# Nanobody mutants against the HGH1 homolog of Rhagoletis pomonella

Target, protein HGH1 homolog: MANAETSEDAHTATIKELITFMHPTQRLDLKAVALTHVLSLTGSEEGKKAILTLDDVLVALFNLTNDDNHTVAKDAILSLINLSAEGEGAIRVYETAKSLIPVRRYFYIFA

Starting nanobody, numbered sequentially along the chain: QVQLVESGGGLVQPGRSLRLSCAASGYTVSSGFTAWYRQAPGKQRELVASIFRSGFIHYADSVKGRFTISRDNGKNTVYLQMNSLKPEDTAVYYCNVKGSDYWGQGTQVTVSS

Backbone model:
Amino acid sequence: MANAETSEDAHTATIKELITFMHPTQRLDLKAVALTHVLSLTGSEEGKKAILTLDDVLVALFNLTNDDNHTVAKDAILSLINLSAEGEGAIRVYETAKSLIPVRRYFYIFA
Amino acid sequence: QVQLVESGGGLVQPGRSLRLSCAASGYTVSSGFTAWYRQAPGKQRELVASIFRSGFIHYADSVKGRFTISRDNGKNTVYLQMNSLKPEDTAVYYCNVKGSDYWGQGTQVTVSS
């Protein structure tokens, strides 16, 4: 039975769409929409799992933590905090941070 | 060439309803992201409601429970149903899509007694 795949497919399609909004140079309104939605997904176990299976979303979130708009940066940080609440998510978030940015300043946010 | 035409605005009393339409050409509303925005005098344009290609919908907190976004794929149109209108909803309303740099004229909504 493909019930789990159908639910994952629905989240995956939406998340792939949201990634296209999350470039640092994107229109602010599109970044805000994407982060509102991503943050909402981090409020459920299925949403968190869908995000954690897509490395591109974690990369996009990390890049937006330095956004010039403070609300965008805050929502990116909150999303990463929610994703790090469990051990597997914490490991994935740490591994993504280490692979992308040699600057260790981001680890203070999670300490 | 994407063109978006907003309509359905007007002057109404508080508590009344209006339905805005965003008619699209050169863009298929079922295949992409569409959102409604509003801009009151002297304020920045703000997001009101959005609908994604996937069908996911989001509302600004100030309109949640009162406004409903929908799309009619047969008419290639996105709607904003605005119920329980308040004076603070007074603004020019615009629709836009991902990938368009152009904003239309908008449609004026004025809520006043």
């Amino acid at each position: 039975m493909a019930n789990a795949e159908t639910s994952e497919d629905a989240h995956t399609a939406t998340i792939k769409e949201l990634i296209t909004f999350m470039h640092p140079t994107q229109r602010l309104d599109l970044k805000a929409v994407a982060l509102t939605h991503v943050l909402s997904l981090t409020g459920s176990e299925e949403g968190k799992k869908a995000i954690l299976t897509l490395d591109d979303v974690l990369v996009a979130l990390f890049n937006l933590t330095n956004d010039d708009n403070h609300t965008v940066a805050k929502d990116a940080i909150l999303s990463l905090i929610n994703l790090s609440a469990e051990g597997e998510g914490a490991i994935r978030v740490y591994e993504t941070a280490k692979s992308l940015i040699p600057v260790r300043r981001y680890f203070y946010i999670f300490a | 060439q994407v063109q978006l035409v907003e309509s359905g605005g007007g002057l109404v009393q508080p508590g009344r309803s209006l339905r805005l339409s965003c008619a699209a050409s050169g863009y298929t509303v079922s295949s992409g992201f569409t959102a409604w925005y509003r801009q009151a005098p002297g304020k920045q344009r703000e997001l009101v409601a959005s609908i994604f290609r996937s069908g996911f919908i989001h509302y600004a907190d100030s309109v949640k429970g009162r406004f409903t976004i929908s799309r009619d794929n047969g008419k290639n149109t996105v709607y904003l149903q605005m119920n329980s209108l308040k004076p603070e909803d007074t603004a020019v309303y615009y629709c836009n899509v991902k990938g368009s740099d152009y904003w239309g004229q908008g449609t004026q909504v004025t809520v006043s007694s």

All structures are computed, and whether a mutation helps, harms or preserves binding is predicted rather than measured.

## Histidine 58 to tyrosine

What histidine 58 to tyrosine does, basically, is leave predicted binding about where it was. In CDR2, His58 rests against target Thr36, whereas Tyr58 lies against target Val33. The nanobody's Ser54 also trades a hydrogen bond to target Thr14 for one to His37. These exchanges appear to balance, and the starting design remains the template.

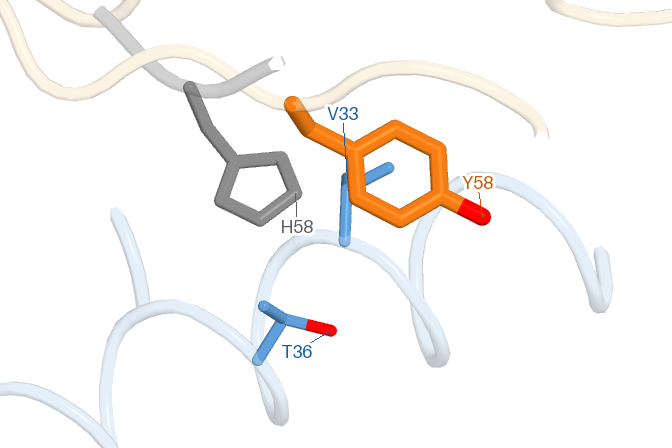
Histidine 58 to tyrosine beside Val33 and Thr36, with the old side chain gray, the new one orange and target residues blue. Dashes in these pictures mark polar contacts in a single prediction; some don't hold up in repeat predictions, and the text doesn't count them.

## Serine 54 to isoleucine

The model says serine 54 to isoleucine greatly weakens the interface. Ser54, in CDR2, hydrogen-bonds to target Thr14, while the mutant has no reliable docked structure. Isoleucine is bulkier and lacks a hydroxyl, so it probably suits this polar spot poorly. The template stands.

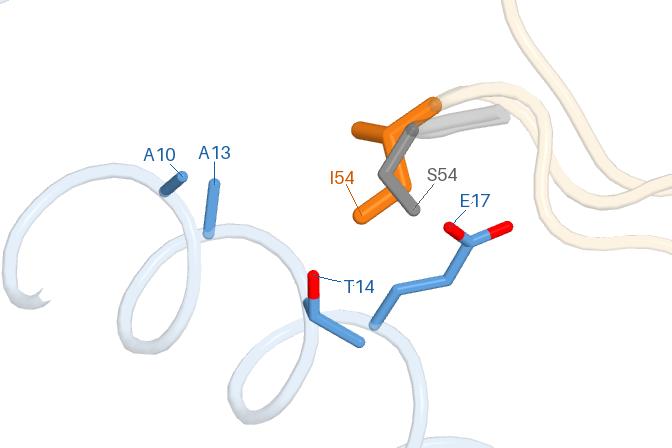
Serine 54 to isoleucine near target Ala13, Thr14 and Glu17.

## Phenylalanine 33 to tyrosine

With phenylalanine 33 to tyrosine, the predicted interaction is essentially undisturbed. Both rings sit in CDR1 against target Phe21 and Leu30, which likely explains the tolerance. Tyr33 adds a backbone hydrogen bond with target Glu17 to no clear benefit, so Phe33 stays.

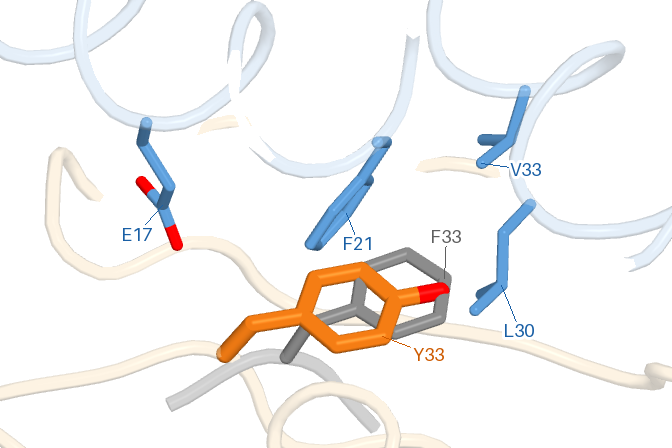
Phenylalanine 33 to tyrosine among target Glu17, Phe21, Leu30 and Val33.

## Isoleucine 57 to proline, serine 100 to arginine

What isoleucine 57 to proline and serine 100 to arginine do, basically, is boost predicted binding. Position 57 makes no lasting target contact either way, and Arg100 in CDR3 loses serine's backbone hydrogen bond with target Arg27. Elsewhere, the nanobody's Phe52 gains target Ala34 and His37, and its Arg53 reaches target Ala13, though its Lys98 loses contacts. Proline may stiffen CDR2 favorably, but neither mutation is isolated. This mutant becomes the template.

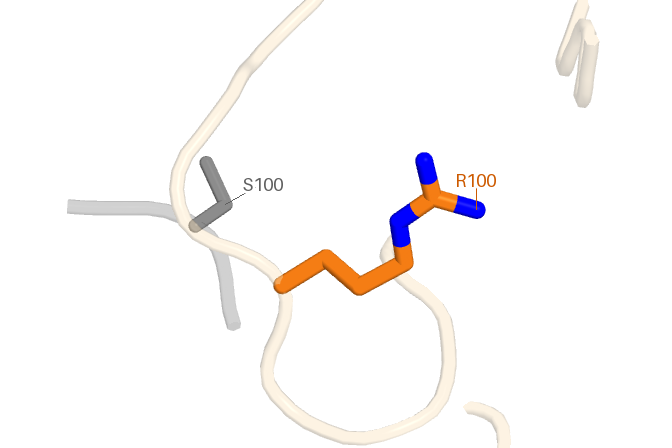
Serine 100 to arginine, with no target residue close enough to draw.

## Glycine 32 to glutamate, phenylalanine 52 to lysine

The model says glycine 32 to glutamate with phenylalanine 52 to lysine severely weakens the interface. No convincing complex emerges. Phe52 had nestled among target Leu18, Phe21, Val33 and Ala34, a greasy site for a charged lysine, while Gly32 in CDR1 had grazed target Glu17, which could repel a glutamate. Either may be responsible, and both are dropped.

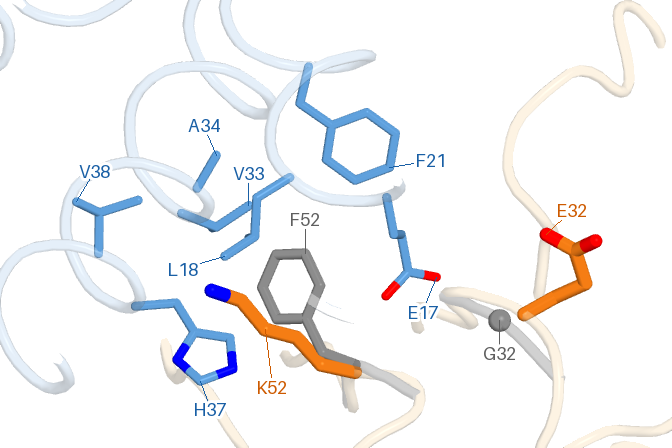
Phenylalanine 52 to lysine and glycine 32 to glutamate, laid onto the earlier pose near target Glu17, Leu18, Phe21 and Val33.

## Serine 54 to threonine, arginine 100 to serine

Due to serine 54 to threonine and arginine 100 to serine, the predicted interaction is reinforced. The template's Ser54 touches target Thr14 and hydrogen-bonds to His37. Thr54 keeps both contacts and also packs against that histidine, plausibly through its extra methyl group. The restored Ser100 only brushes target Arg27. The credit cannot be divided, and both enter the template.

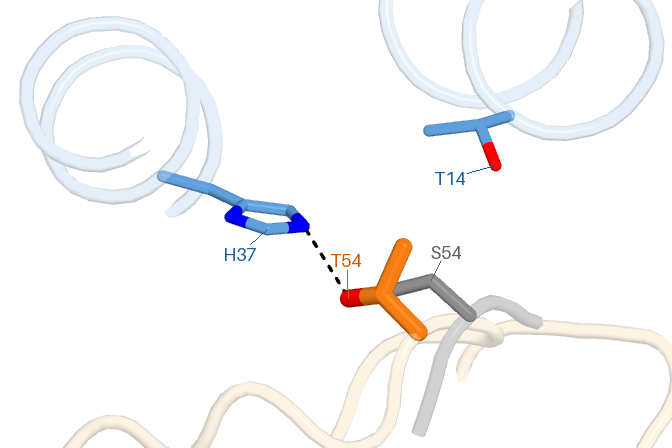
Serine 54 to threonine beside target Thr14 and His37.

## Glycine 32 to glutamate, phenylalanine 56 to leucine

What glycine 32 to glutamate and phenylalanine 56 to leucine do, basically, is cut predicted binding sharply. Phe56 in CDR2 covers target Thr36, His37 and Ser40, but the smaller Leu56 reaches only His37, and the nanobody's Thr54 loses its hydrogen bond. Glu32, like glycine, just skims target Glu17. Lost coverage and charge repulsion may both contribute. Neither mutation is kept.

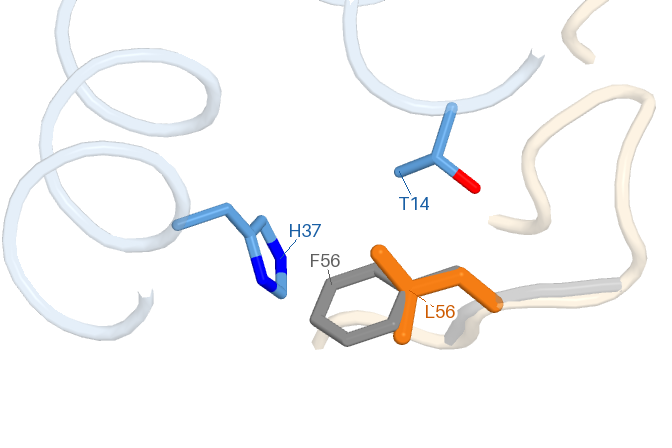
Phenylalanine 56 to leucine near target Thr14 and His37, with the old binder laid onto the new pose.

## Serine 100 to lysine

The model says serine 100 to lysine weakens the interface. Serine's faint contact with target Arg27 disappears, although the nanobody's Gly99 gains a backbone hydrogen bond there. Its Phe52 loses target Ala34, and its Thr54 no longer packs against target His37, so the cost may be indirect. Ser100 stays.

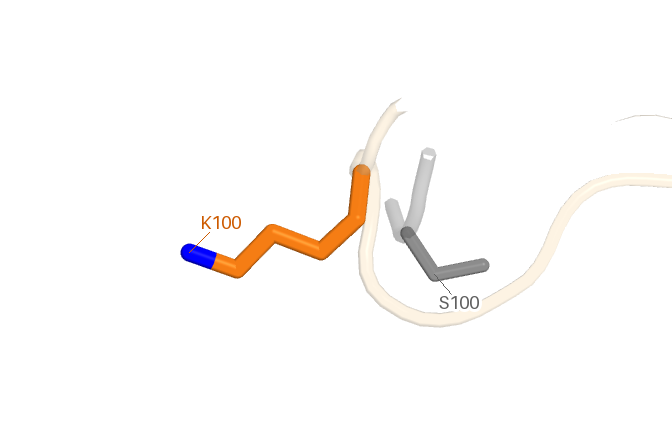
Serine 100 to lysine, with no target residue within drawing range.

## Phenylalanine 33 to isoleucine, glycine 99 to methionine

Due to phenylalanine 33 to isoleucine and glycine 99 to methionine, the predicted interaction is badly undermined. The mutant cannot be docked with confidence. Isoleucine removes a ring that lay against target Glu17, Phe21, Leu30 and Val33. Methionine may crowd the spot where Gly99 in CDR3 skirted target Phe21, Arg27 and Leu30. The template is unchanged.

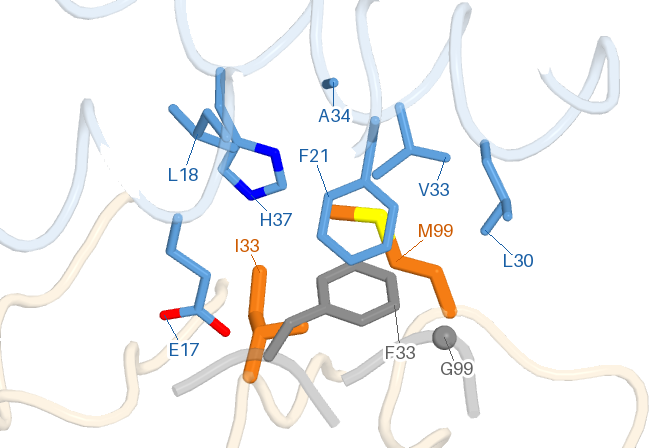
Phenylalanine 33 to isoleucine and glycine 99 to methionine near target Phe21, Leu30 and Val33.

## Serine 50 to threonine

What serine 50 to threonine does, basically, is reduce predicted binding drastically. Ser50 in CDR2 has only a glancing contact with target Val33, yet the mutant yields no trustworthy complex. There may be no room for a methyl group, though the contacts alone do not explain the loss. Ser50 remains.

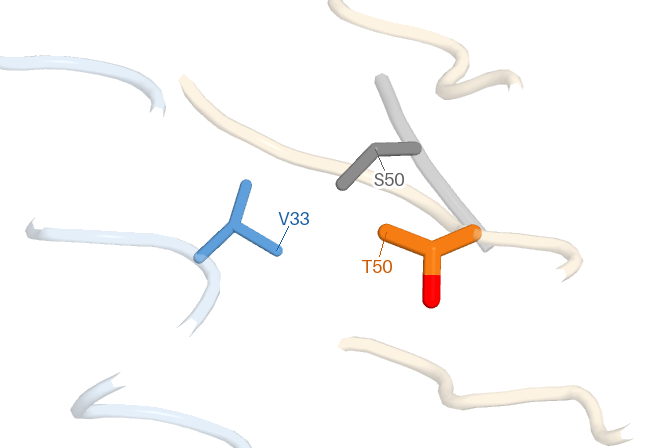
Serine 50 to threonine beside target Val33.

## Histidine 58 to threonine

The model says histidine 58 to threonine strengthens the interface. The template's His58 touches target Val33 and Thr36, whereas Thr58 keeps only Val33. A compact side chain may sit more comfortably here, although tyrosine was tolerated and no new contact explains the gain. Thr58 joins the template.

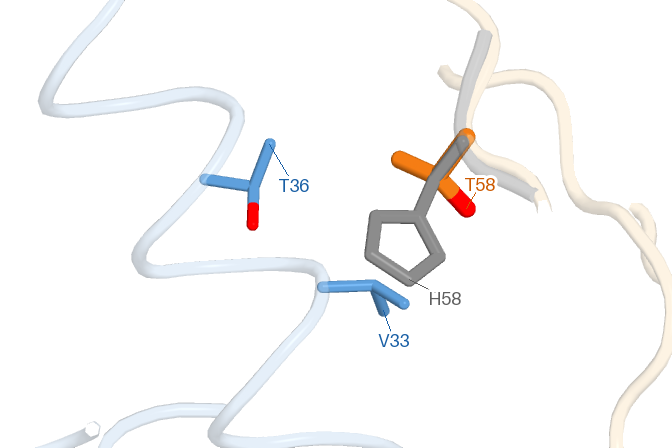
Histidine 58 to threonine beside target Val33 and Thr36.

## Phenylalanine 33 to valine

Due to phenylalanine 33 to valine, the predicted interaction is severely undermined. Phe33 spans target Phe21, Leu30 and Val33, while the valine mutant finds no dependable binding position. Since tyrosine was tolerated, this patch seems to need a broad ring, not merely a hydrophobic group. Phe33 is retained.

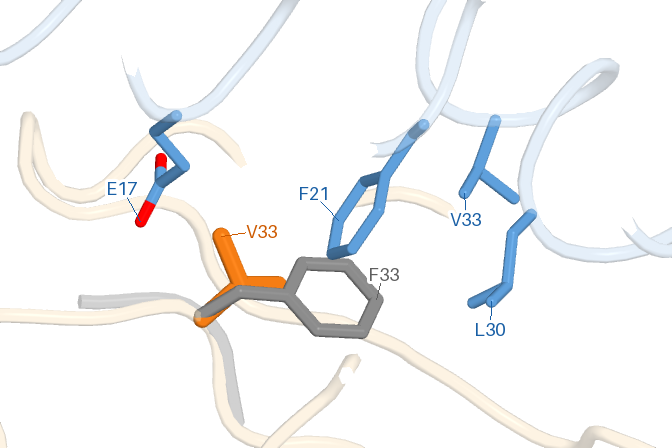
Phenylalanine 33 to valine, laid onto the earlier pose among target Phe21, Leu30 and Val33.

## Threonine 54 to serine, threonine 58 to tyrosine

What threonine 54 to serine and threonine 58 to tyrosine do, basically, is lower predicted binding. Ser54 still hydrogen-bonds to target His37 but no longer packs against it. Tyr58 adds target Thr36, while the nanobody's framework Leu47 loses target Val33. The result fits a preference for threonine at either or both positions, and both threonines stay.

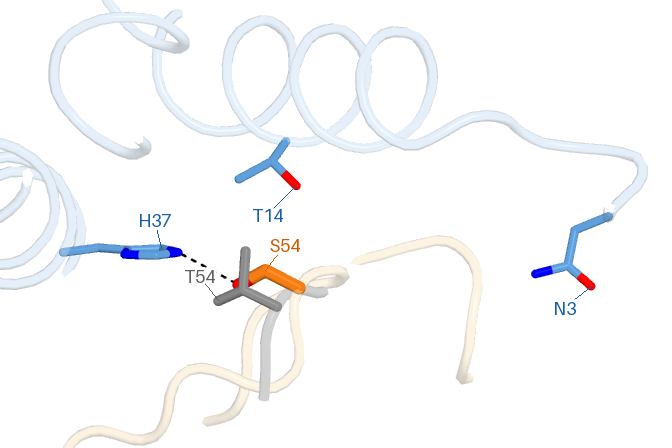
Threonine 54 to serine near target Thr14 and His37.

## Threonine 54 to aspartate, lysine 98 to proline

The model says threonine 54 to aspartate with lysine 98 to proline greatly weakens the interface. Asp54 keeps the hydrogen bond to target His37 but loses the packing. Pro98 in CDR3 presses against target Phe21 and Leu30, where lysine only grazed Phe21. However, the nanobody's Tyr37 loses its hydrogen bond to target Asp29, and its Arg53 loses a salt bridge to target Glu5. The new packing apparently cannot compensate, and the pair is discarded.

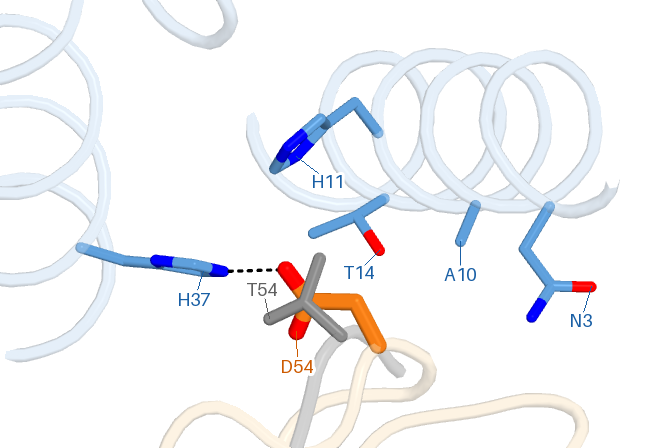
Threonine 54 to aspartate near target Ala10, Thr14 and His37.

## Phenylalanine 33 to tryptophan, phenylalanine 52 to methionine

Due to phenylalanine 33 to tryptophan and phenylalanine 52 to methionine, the predicted interaction is heavily undermined. Both original rings contact target Phe21 and Val33, and without them no credible complex forms. Tryptophan may be too large, or methionine too flexible to replace a flat ring. The template holds.

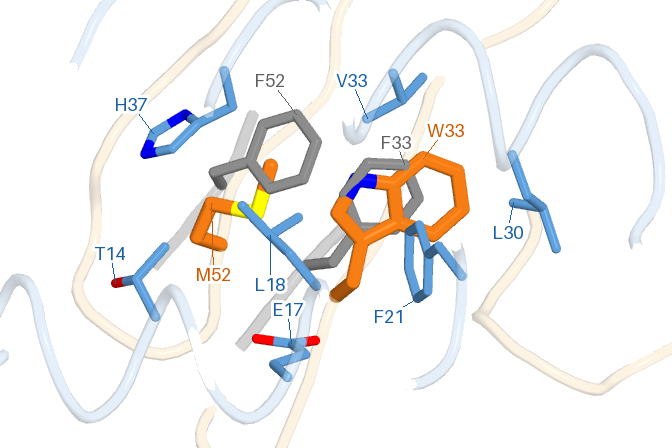
Phenylalanine 52 to methionine and phenylalanine 33 to tryptophan among target Leu18, Phe21, Leu30 and Val33.

## Phenylalanine 52 to leucine

What phenylalanine 52 to leucine does, basically, is reduce predicted binding steeply. Leu52 keeps target Leu18 and His37 but exchanges Phe21, Val33 and Ala34 for the more polar Thr14 and Glu17. The nanobody's Thr54 also loses its hold on target His37. Leucine seems unable to fill the site as the ring does, so Phe52 stays.

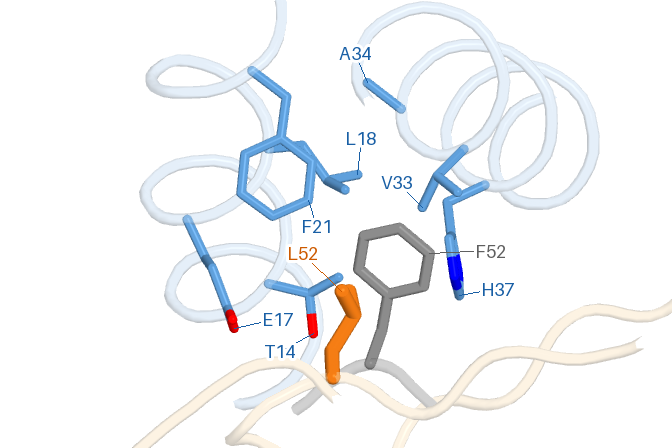
Phenylalanine 52 to leucine among target Leu18, Phe21, Val33 and His37.

## Glycine 32 to glutamine, threonine 54 to glutamine

The model says glycine 32 to glutamine with threonine 54 to glutamine weakens the interface severely. The docking is unreliable, leaving no new contacts to read. Glutamine may be too long, either beside target Glu17, where glycine sat, or where threonine met target Thr14 and His37. Neither is carried forward.

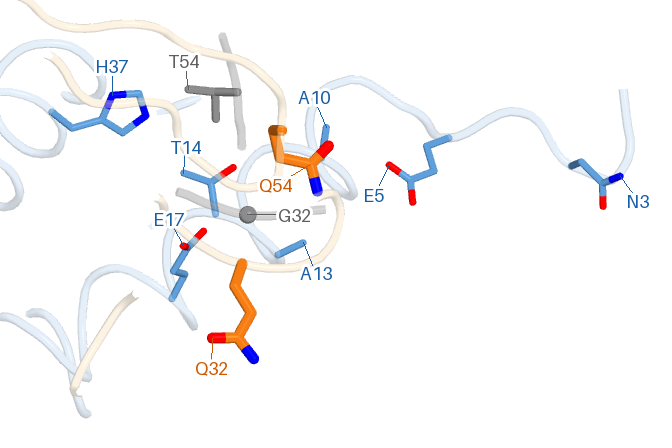
Threonine 54 to glutamine and glycine 32 to glutamine near target Thr14, Glu17 and His37.

## Arginine 53 to tryptophan, lysine 98 to arginine

Due to arginine 53 to tryptophan and lysine 98 to arginine, the predicted interaction is deeply undermined. No well-supported complex results. Arg53 in CDR2 had touched target Ala13, made a backbone hydrogen bond with Glu17 and formed a salt bridge with Glu5, which tryptophan cannot do. Position 98 keeps its charge and had only brushed target Phe21, so tryptophan is the likelier, though unproven, cause. The template is kept.

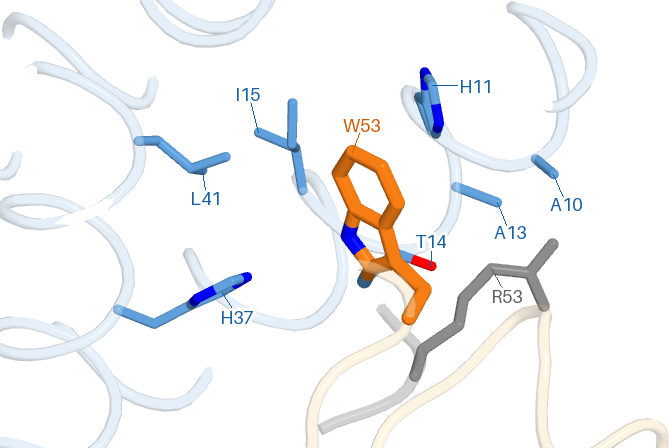
Arginine 53 to tryptophan near target Ala10, Ala13 and Thr14.

## What this target wants from a binder

The best design carries serine 54 to threonine, isoleucine 57 to proline and histidine 58 to threonine. Its modelled interface is confident, and it is predicted to bind far better than the starting nanobody.

Final sequence: QVQLVESGGGLVQPGRSLRLSCAASGYTVSSGFTAWYRQAPGKQRELVASIFRTGFPTYADSVKGRFTISRDNGKNTVYLQMNSLKPEDTAVYYCNVKGSDYWGQGTQVTVSS

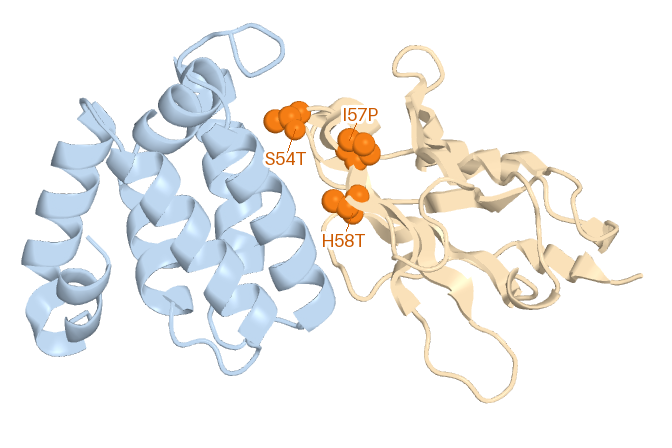
The final complex, with the target pale blue, the binder pale orange and side chains that differ from the start as orange spheres.

The predictions favor aromatic rings on the target's hydrophobic helical surface: phenylalanine or tyrosine at nanobody position 33 against target Phe21, Leu30 and Val33, and phenylalanine at 52 against target Leu18, Phe21, Val33, Ala34 and His37. The nanobody's Phe56 extends this cover to target Thr36 and Ser40.

Around that core, they favor small hydroxyl-bearing side chains, with Thr54 bonding to target His37 and Thr58 meeting target Val33, plus Pro57, whose individual contribution is unknown. The nanobody's Arg53 pairs with target Glu5. In its framework, Tyr37 hydrogen-bonds to target Arg27 and Asp29, and Leu47 rests on target Asp29 and Val33.

The predictions argue against smaller aliphatic replacements for the nanobody's rings at 33 and 52, and against threonine at 50, isoleucine at 54 or lysine at 100. Enlarging its Gly32 or Gly99 also looks risky, though those mutations appear only in pairs.